Client: The target is cytokinin riboside 5'-monophosphate phosphoribohydrolase.

Target sequence: MNITVYLGASVGNDPAFLPAVQELGNWIGANGHALVYGGSKSGLMGALADSVLEAGGHVTGVEPSFFIEAEFQHDGIDDLIVTSDMAERKAKMIELGDAFIAFPGGTGTLEEIAEVMSAVSLGHLSSPCILYNLDGYYNDLKALLGHMIDKGLSSPRRQHGIYFADDLREIASIING

Starting minibinder: MTKEEERKKKKRQAKKLIKYLIKFIKEYQKEKDKNPEKAPRALSDWYYAYEHLIDLLEELKKQ

The predicted pose of the binder on its target:
């Protein structure tokens, strides 16, 4: 499977982030999956890509041309898809993915996974949309999705395919299931 | 790569990002008047470049 992972270039300040992202990358590569990600060599993005490569997995990065011209890309990955702008980058990452995982990240990560959730809700995607809820990182988002249902602004059917996984074992169950 | 070589590379990268920030804000100004529905694309590119520039500048300040 091509697994699109959304995450930030920053390492953050939680010591659990790096081991978790490396475990995720190792799982992707060791289980015959392929990574689609933002293409950066820095922070959690770089750690994820390096862990997939070390496990023998395939890595595709997607970056806008100006980022390549500024020399931010990861030079060690298998494929680099260059887009004309960020809008095309976001669209390409969705197009390439068979499954979608949001690792803990900032508002950019939230925007990216929310676009996938919207596509799932509209029936445009049947692929699993997974929030990696490491140490409860996405608990408030899970609660908000529940409030949407309670207030009649969404439904269980429209949120079918959106998962909150507490650990890699749950992620693997969703993807393999 | 030495610490000095890394610092020089970061400075070069920052200069390139500044050039792109100027380009994207000019594109935004042009599009907001001519094609207001397309202006958000230029701002998205601007913010992506801006975030990376801020990260680089913070790293350079720590060195």
């Amino acid at each position: 499977m091509n697994i699109t992972v959304y995450l930030g270039a920053s390492v953050g300040n939680d010591p659990a982030f790096l081991p978790a992202v490396q475990e995720l990358g190792n799982w992707i590569g060791a289980n015959g999956h392929a990574l689609v990600y933002g293409g950066s060599k820095s922070g959690l993005m770089g750690a994820l890509a390096d862990s997939v490569l070390e496990a023998g997995g395939h890595v595709t990065g997607v970056e806008p041309s100006f980022f390549i011209e500024a020399e931010f890309q990861h030079d060690g990955i298998d494929d680099l898809i260059v887009t004309s702008d960020m809008a095309e980058r976001k669209a390409k990452m969705i197009e390439l993915g068979d499954a979608f995982i949001a690792f803990p990240g900032g508002t950019g990560t939230l925007e990216e996974i929310a676009e996938v959730m919207s596509a799932v809700s509209l029936g445009h995607l049947s692929s699993p949309c997974i929030l990696y809820n490491l140490d409860g990182y996405y608990n408030d988002l899970k609660a908000l999705l529940g409030h949407m249902i309670d207030k009649g602004l969404s439904s269980p059917r429209r949120q079918h395919g959106i998962y909150f996984a507490d650990d890699l074992r749950e992620i693997a169950s969703i993807i393999n299931g | 790569m030495t610490k000095e070589e890394e610092r020089k590379k970061k400075k070069r990268q920052a200069k390139k990002l500044i050039k792109y920030l100027i380009k994207f804000i000019k594109e935004y100004q042009k599009e907001k008047d001519k094609n207001p529905e397309k202006a958000p694309r230029a701002l998205s590119d601007w913010y992506y470049a801006y975030e990376h520039l801020i990260d680089l500048l913070e790293e350079l300040k720590k060195q």

Consultant: All structures and binding effects discussed here are computed predictions, not measurements.

Client: The first trial changes the binder's K to L at position 9 and D to N at position 33. K9, in helix 1, sits near the target's K41; D33 has no lasting contact.

Consultant: Predicted binding is greatly improved, and both substitutions stay. L9 rests against target E71, while N33 remains off the interface. Relieving repulsion between the lysines probably helps, though neither substitution is isolated.

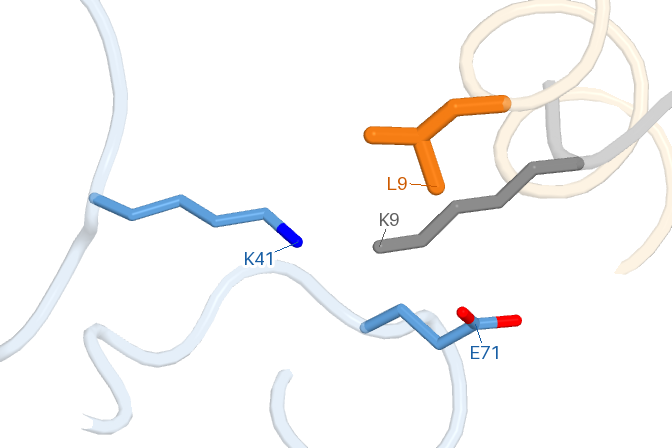
K to L at position 9 near target K41 and E71, with the old side chain gray, the new orange and target residues blue. Each close-up shows one of several predicted models, with close polar atoms joined by dashes; the description keeps to bonds found in a majority of the models.

Client: What about S to E at position 44 and H to A at position 52, in helix 2? S44 grazes target M86 and K90; H52 meets target A9, F67 and F72.

Consultant: The pair ranks better and is kept. E44 contacts target M86 and forms a salt bridge with K90, despite negative E111 nearby. A52 still touches both phenylalanines. Either substitution could be responsible.

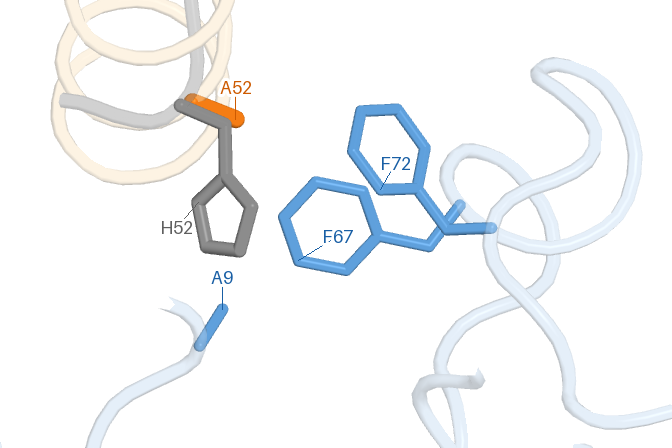
H to A at position 52, with target A9, F67 and F72.

Client: And L to V at position 56, which leans on target F72?

Consultant: Predicted binding is essentially unchanged, so L56 stays. Valine reaches the same ring, apparently serving about as well.

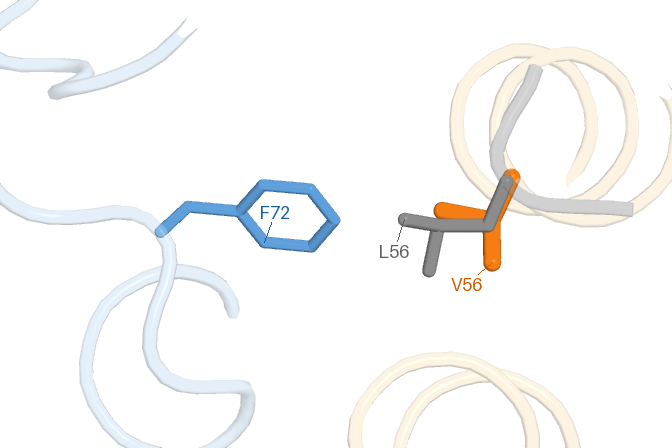
L to V at position 56, with target F72.

Client: Next come Y to F at positions 20 and 48, and E to L at position 44. Y20 touches target F66 and hydrogen-bonds to E69. Y48 and E44 both contact target M86 and K90, and Y48 hydrogen-bonds to target E111.

Consultant: The modelled interaction gets much weaker. Nonpolar contacts remain, but both hydrogen bonds and the salt bridge disappear, and binder F24 leaves target F66. Losing these together may be the cause.

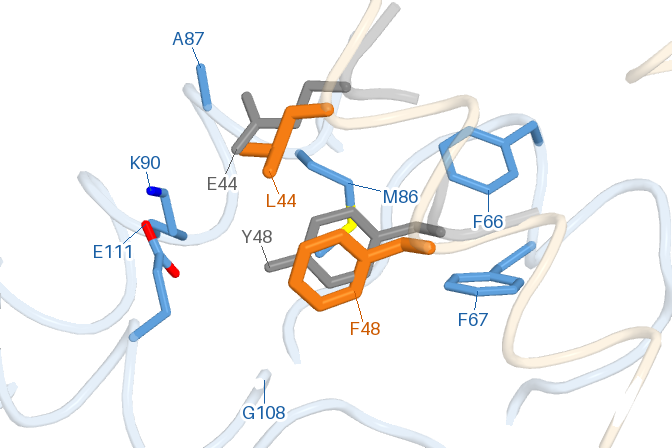
Y to F at position 48 and E to L at position 44, near target M86, K90 and E111.

Client: How about L to F at position 17 and F to I at position 24? L17 nestles against target F67, A70 and F72, and F24 against target F66.

Consultant: That brings a large predicted loss. No reliable binding arrangement emerges, so crowding by the bulkier F17 is only a guess.

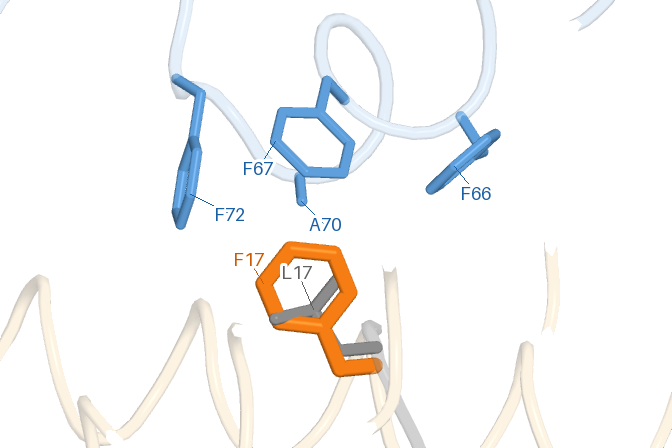
L to F at position 17, with target F66, F67, A70 and F72.

Client: What of P to R at position 40, where proline has no persistent target contact?

Consultant: It is predicted to bind better and becomes the best design so far. R40 finds no steady partner either, so contacts don't explain this. Replacing proline might stabilize helix 2.

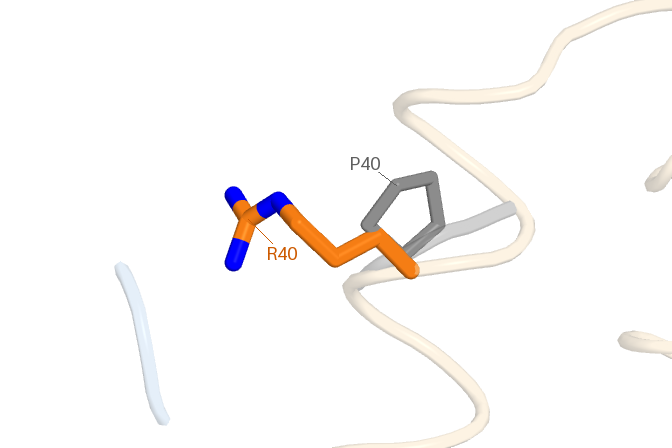
P to R at position 40, with no target residue close enough to draw.

Client: Then F to L at position 24 and Y to E at position 48? F24 touches target F66, while Y48 contacts target M86 and E111.

Consultant: Predicted binding is reduced. L24 loses its contact, and E48 keeps target M86 but not the hydrogen bond to E111. The missing ring at 24, or repulsion between the glutamates, could account for it.

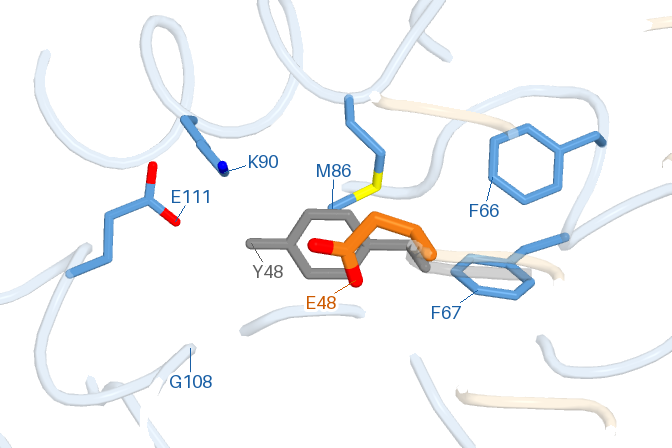
Y to E at position 48, near target M86, K90 and E111.

Client: Another trial combines Y to F at position 20, I to A at position 22 and Y to S at position 48. Y20 lies against target F66 and E69, I22 is off the interface, and Y48 meets target M86 and E111.

Consultant: This gives a predicted gain, and all three carry forward. F20 keeps both neighbours, A22 makes no contact, and S48 fits against target F67 and M86. The hydrogen bond to target E111 thus seems dispensable. A small residue may suit position 48, though the credit cannot be divided.

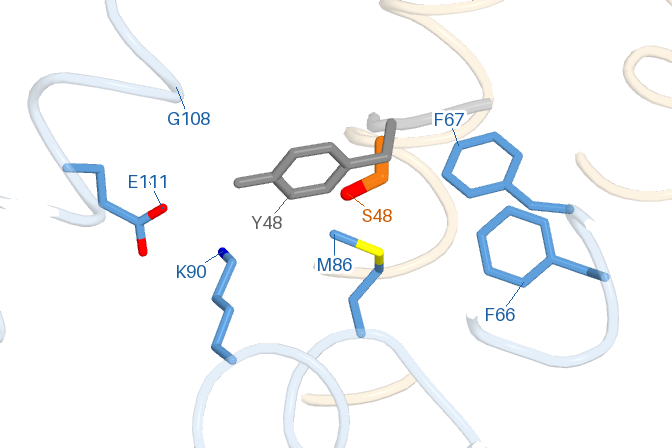
Y to S at position 48, near target F67, M86 and E111.

Client: And K to E at position 23 with E to D at position 59? Neither original residue engages the target.

Consultant: The design ranks about the same and is not adopted. The replacements also stay clear of the target, which probably explains it.

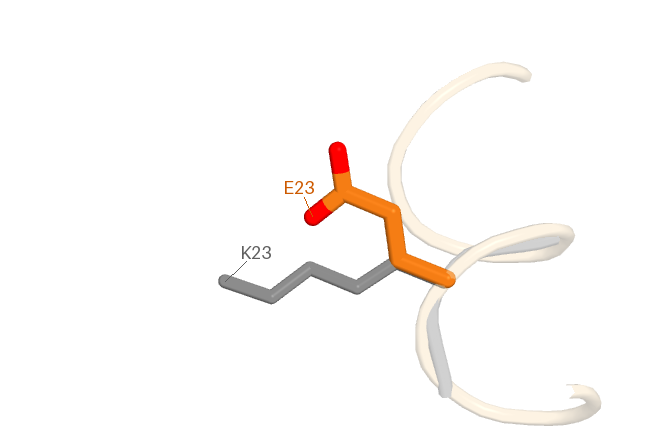
K to E at position 23, with no target residue close enough to draw.

Client: What about L to Y at position 9 and F to V at position 24, which touch target E71 and F66 respectively?

Consultant: The modelled interaction gets weaker. Y9 adds hydrogen bonds to target K41 and the E71 backbone, but V24 falls short of target F66. That loss may outweigh the new bonds.

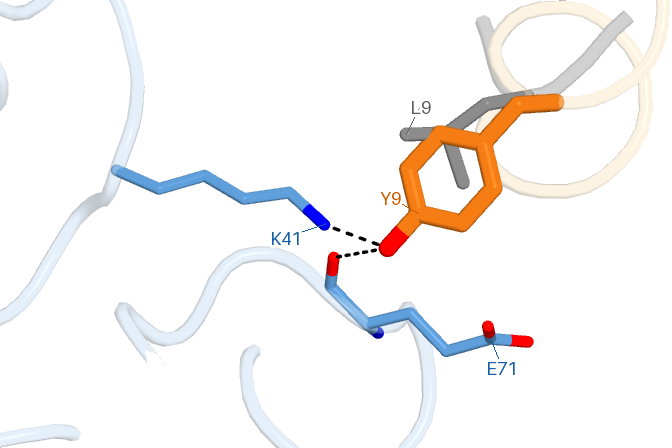
L to Y at position 9, with target K41 and E71.

Client: Next are E to F at position 44 and A to R at position 49. E44 contacts target M86, A87 and K90; A49 just brushes target F66 and F67.

Consultant: Predicted binding is sharply reduced, with no dependable placement of the binder. Arginine may be too bulky beside those rings, and phenylalanine cannot form a salt bridge.

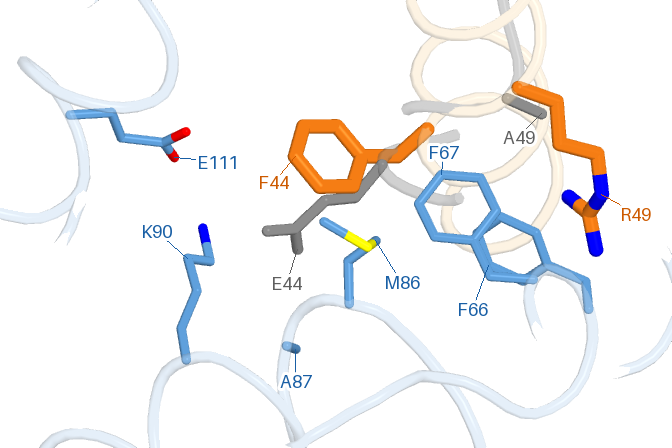
E to F at position 44 and A to R at position 49, near target F66, F67 and K90.

Client: How do F to Y at position 24 and R to N at position 41 fare? F24 meets target F66; binder R41 forms a salt bridge with target D85 and touches A87.

Consultant: They rank worse. Y24 retains its contact, whereas N41 hardly reaches either partner. The lost charge pairing is the likelier cause, though the added hydroxyl may contribute.

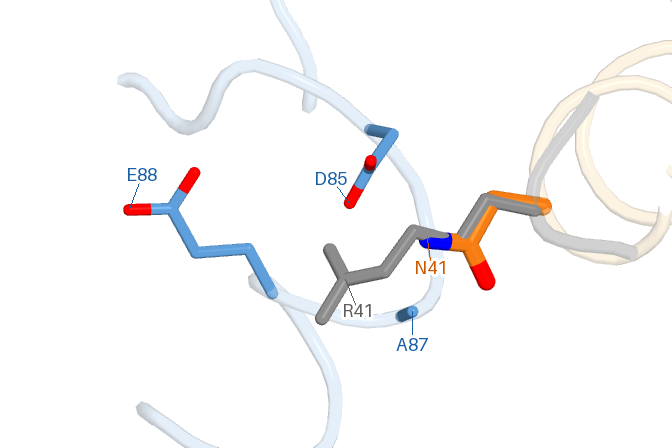
R to N at position 41, with target D85, A87 and E88.

Client: And E to I at position 44, beside target M86, A87 and K90, with L to V at position 56, against target F72?

Consultant: There is no clear predicted change, so the best design so far stands. V56 keeps its contact, while I44 only skims its neighbours. The salt bridge to target K90 therefore appears nonessential here.

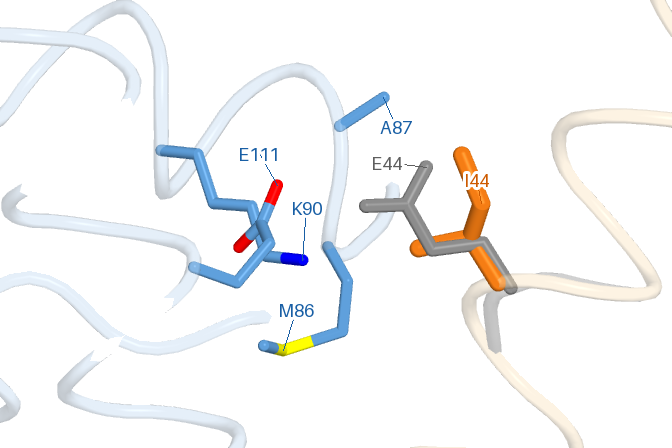
E to I at position 44, with target M86, A87, K90 and E111.

Client: What does A to W at position 49 do alone? The alanine lightly touches target F66 and F67.

Consultant: It is predicted to bind far worse. W49 gains no real packing, and binder K16 loses its hydrogen bond to the backbone of target E69. The large ring may push the binder out of position.

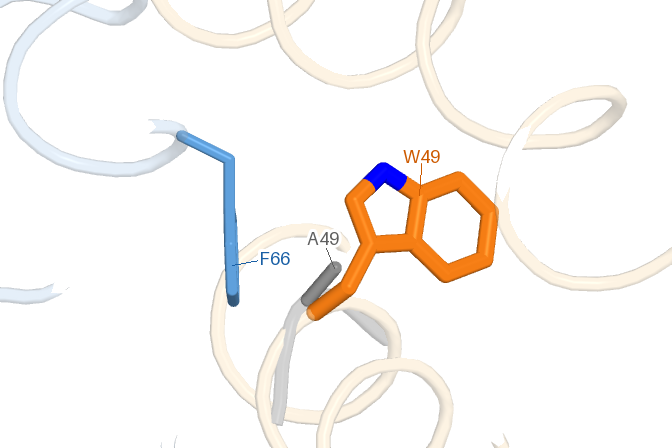
A to W at position 49, with target F66.

Client: Suppose that substitution accompanies Q to W at position 13 and D to N at position 45? Q13 touches target F72 and D45 touches target F66 and D85; they hydrogen-bond to the target backbone at E71 and M86, respectively.

Consultant: The predicted loss is large, and there is no trustworthy complex to interpret. W49 could suffice to explain it, so the other substitutions cannot be judged.

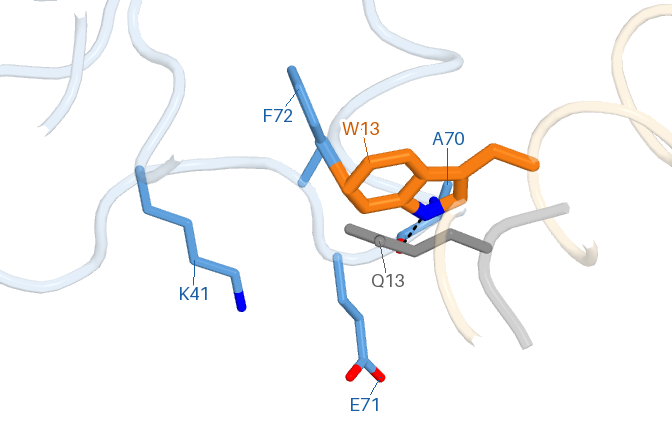
Q to W at position 13, with target K41, A70, E71 and F72.

Client: And R to K at position 40, where arginine now grazes target A87?

Consultant: Predicted binding is about unchanged, and R40 stays. Lysine makes no lasting contact, consistent with the earlier gain coming from removing proline.

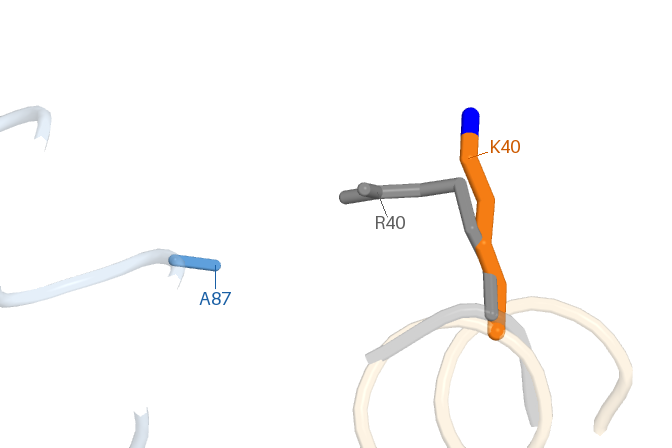
R to K at position 40, with target A87.

Client: Which design is best overall?

Consultant: The one from the eighth trial, predicted to bind far better than the start, with a confidently modelled interface. It carries L9, F20, A22, N33, R40, E44, S48 and A52.

Final sequence: MTKEEERKLKKRQAKKLIKFLAKFIKEYQKEKNKNPEKARRALEDWYSAYEALIDLLEELKKQ

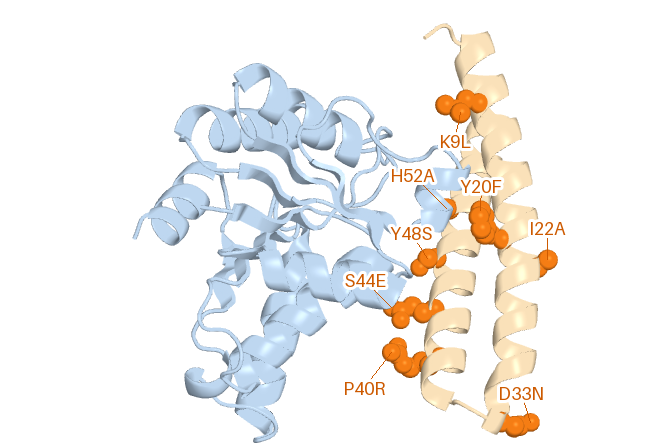
The final complex, with the target pale blue, the binder pale orange and substituted side chains as orange spheres.

Client: What does this target want from a binder?

Consultant: The predictions favor covering the target's F66, F67 and F72 with nonpolar side chains: binder L17, F20, F24, A52 and leucine or valine at 56. Around these, binder R12 and K16 pair with target E71, binder R41 pairs with target D85, and binder Q13, K16 and D45 hydrogen-bond to the target backbone. Combined trials suggest leucine at 9 and a small residue at 48, while 44 accepts glutamate or isoleucine.

They disfavor bulk at 49, proline at 40 and, less certainly, positive charge at 9 or losing it at 41. Every replacement of F24 also ranks worse, though always alongside another substitution, so phenylalanine is the safer choice there.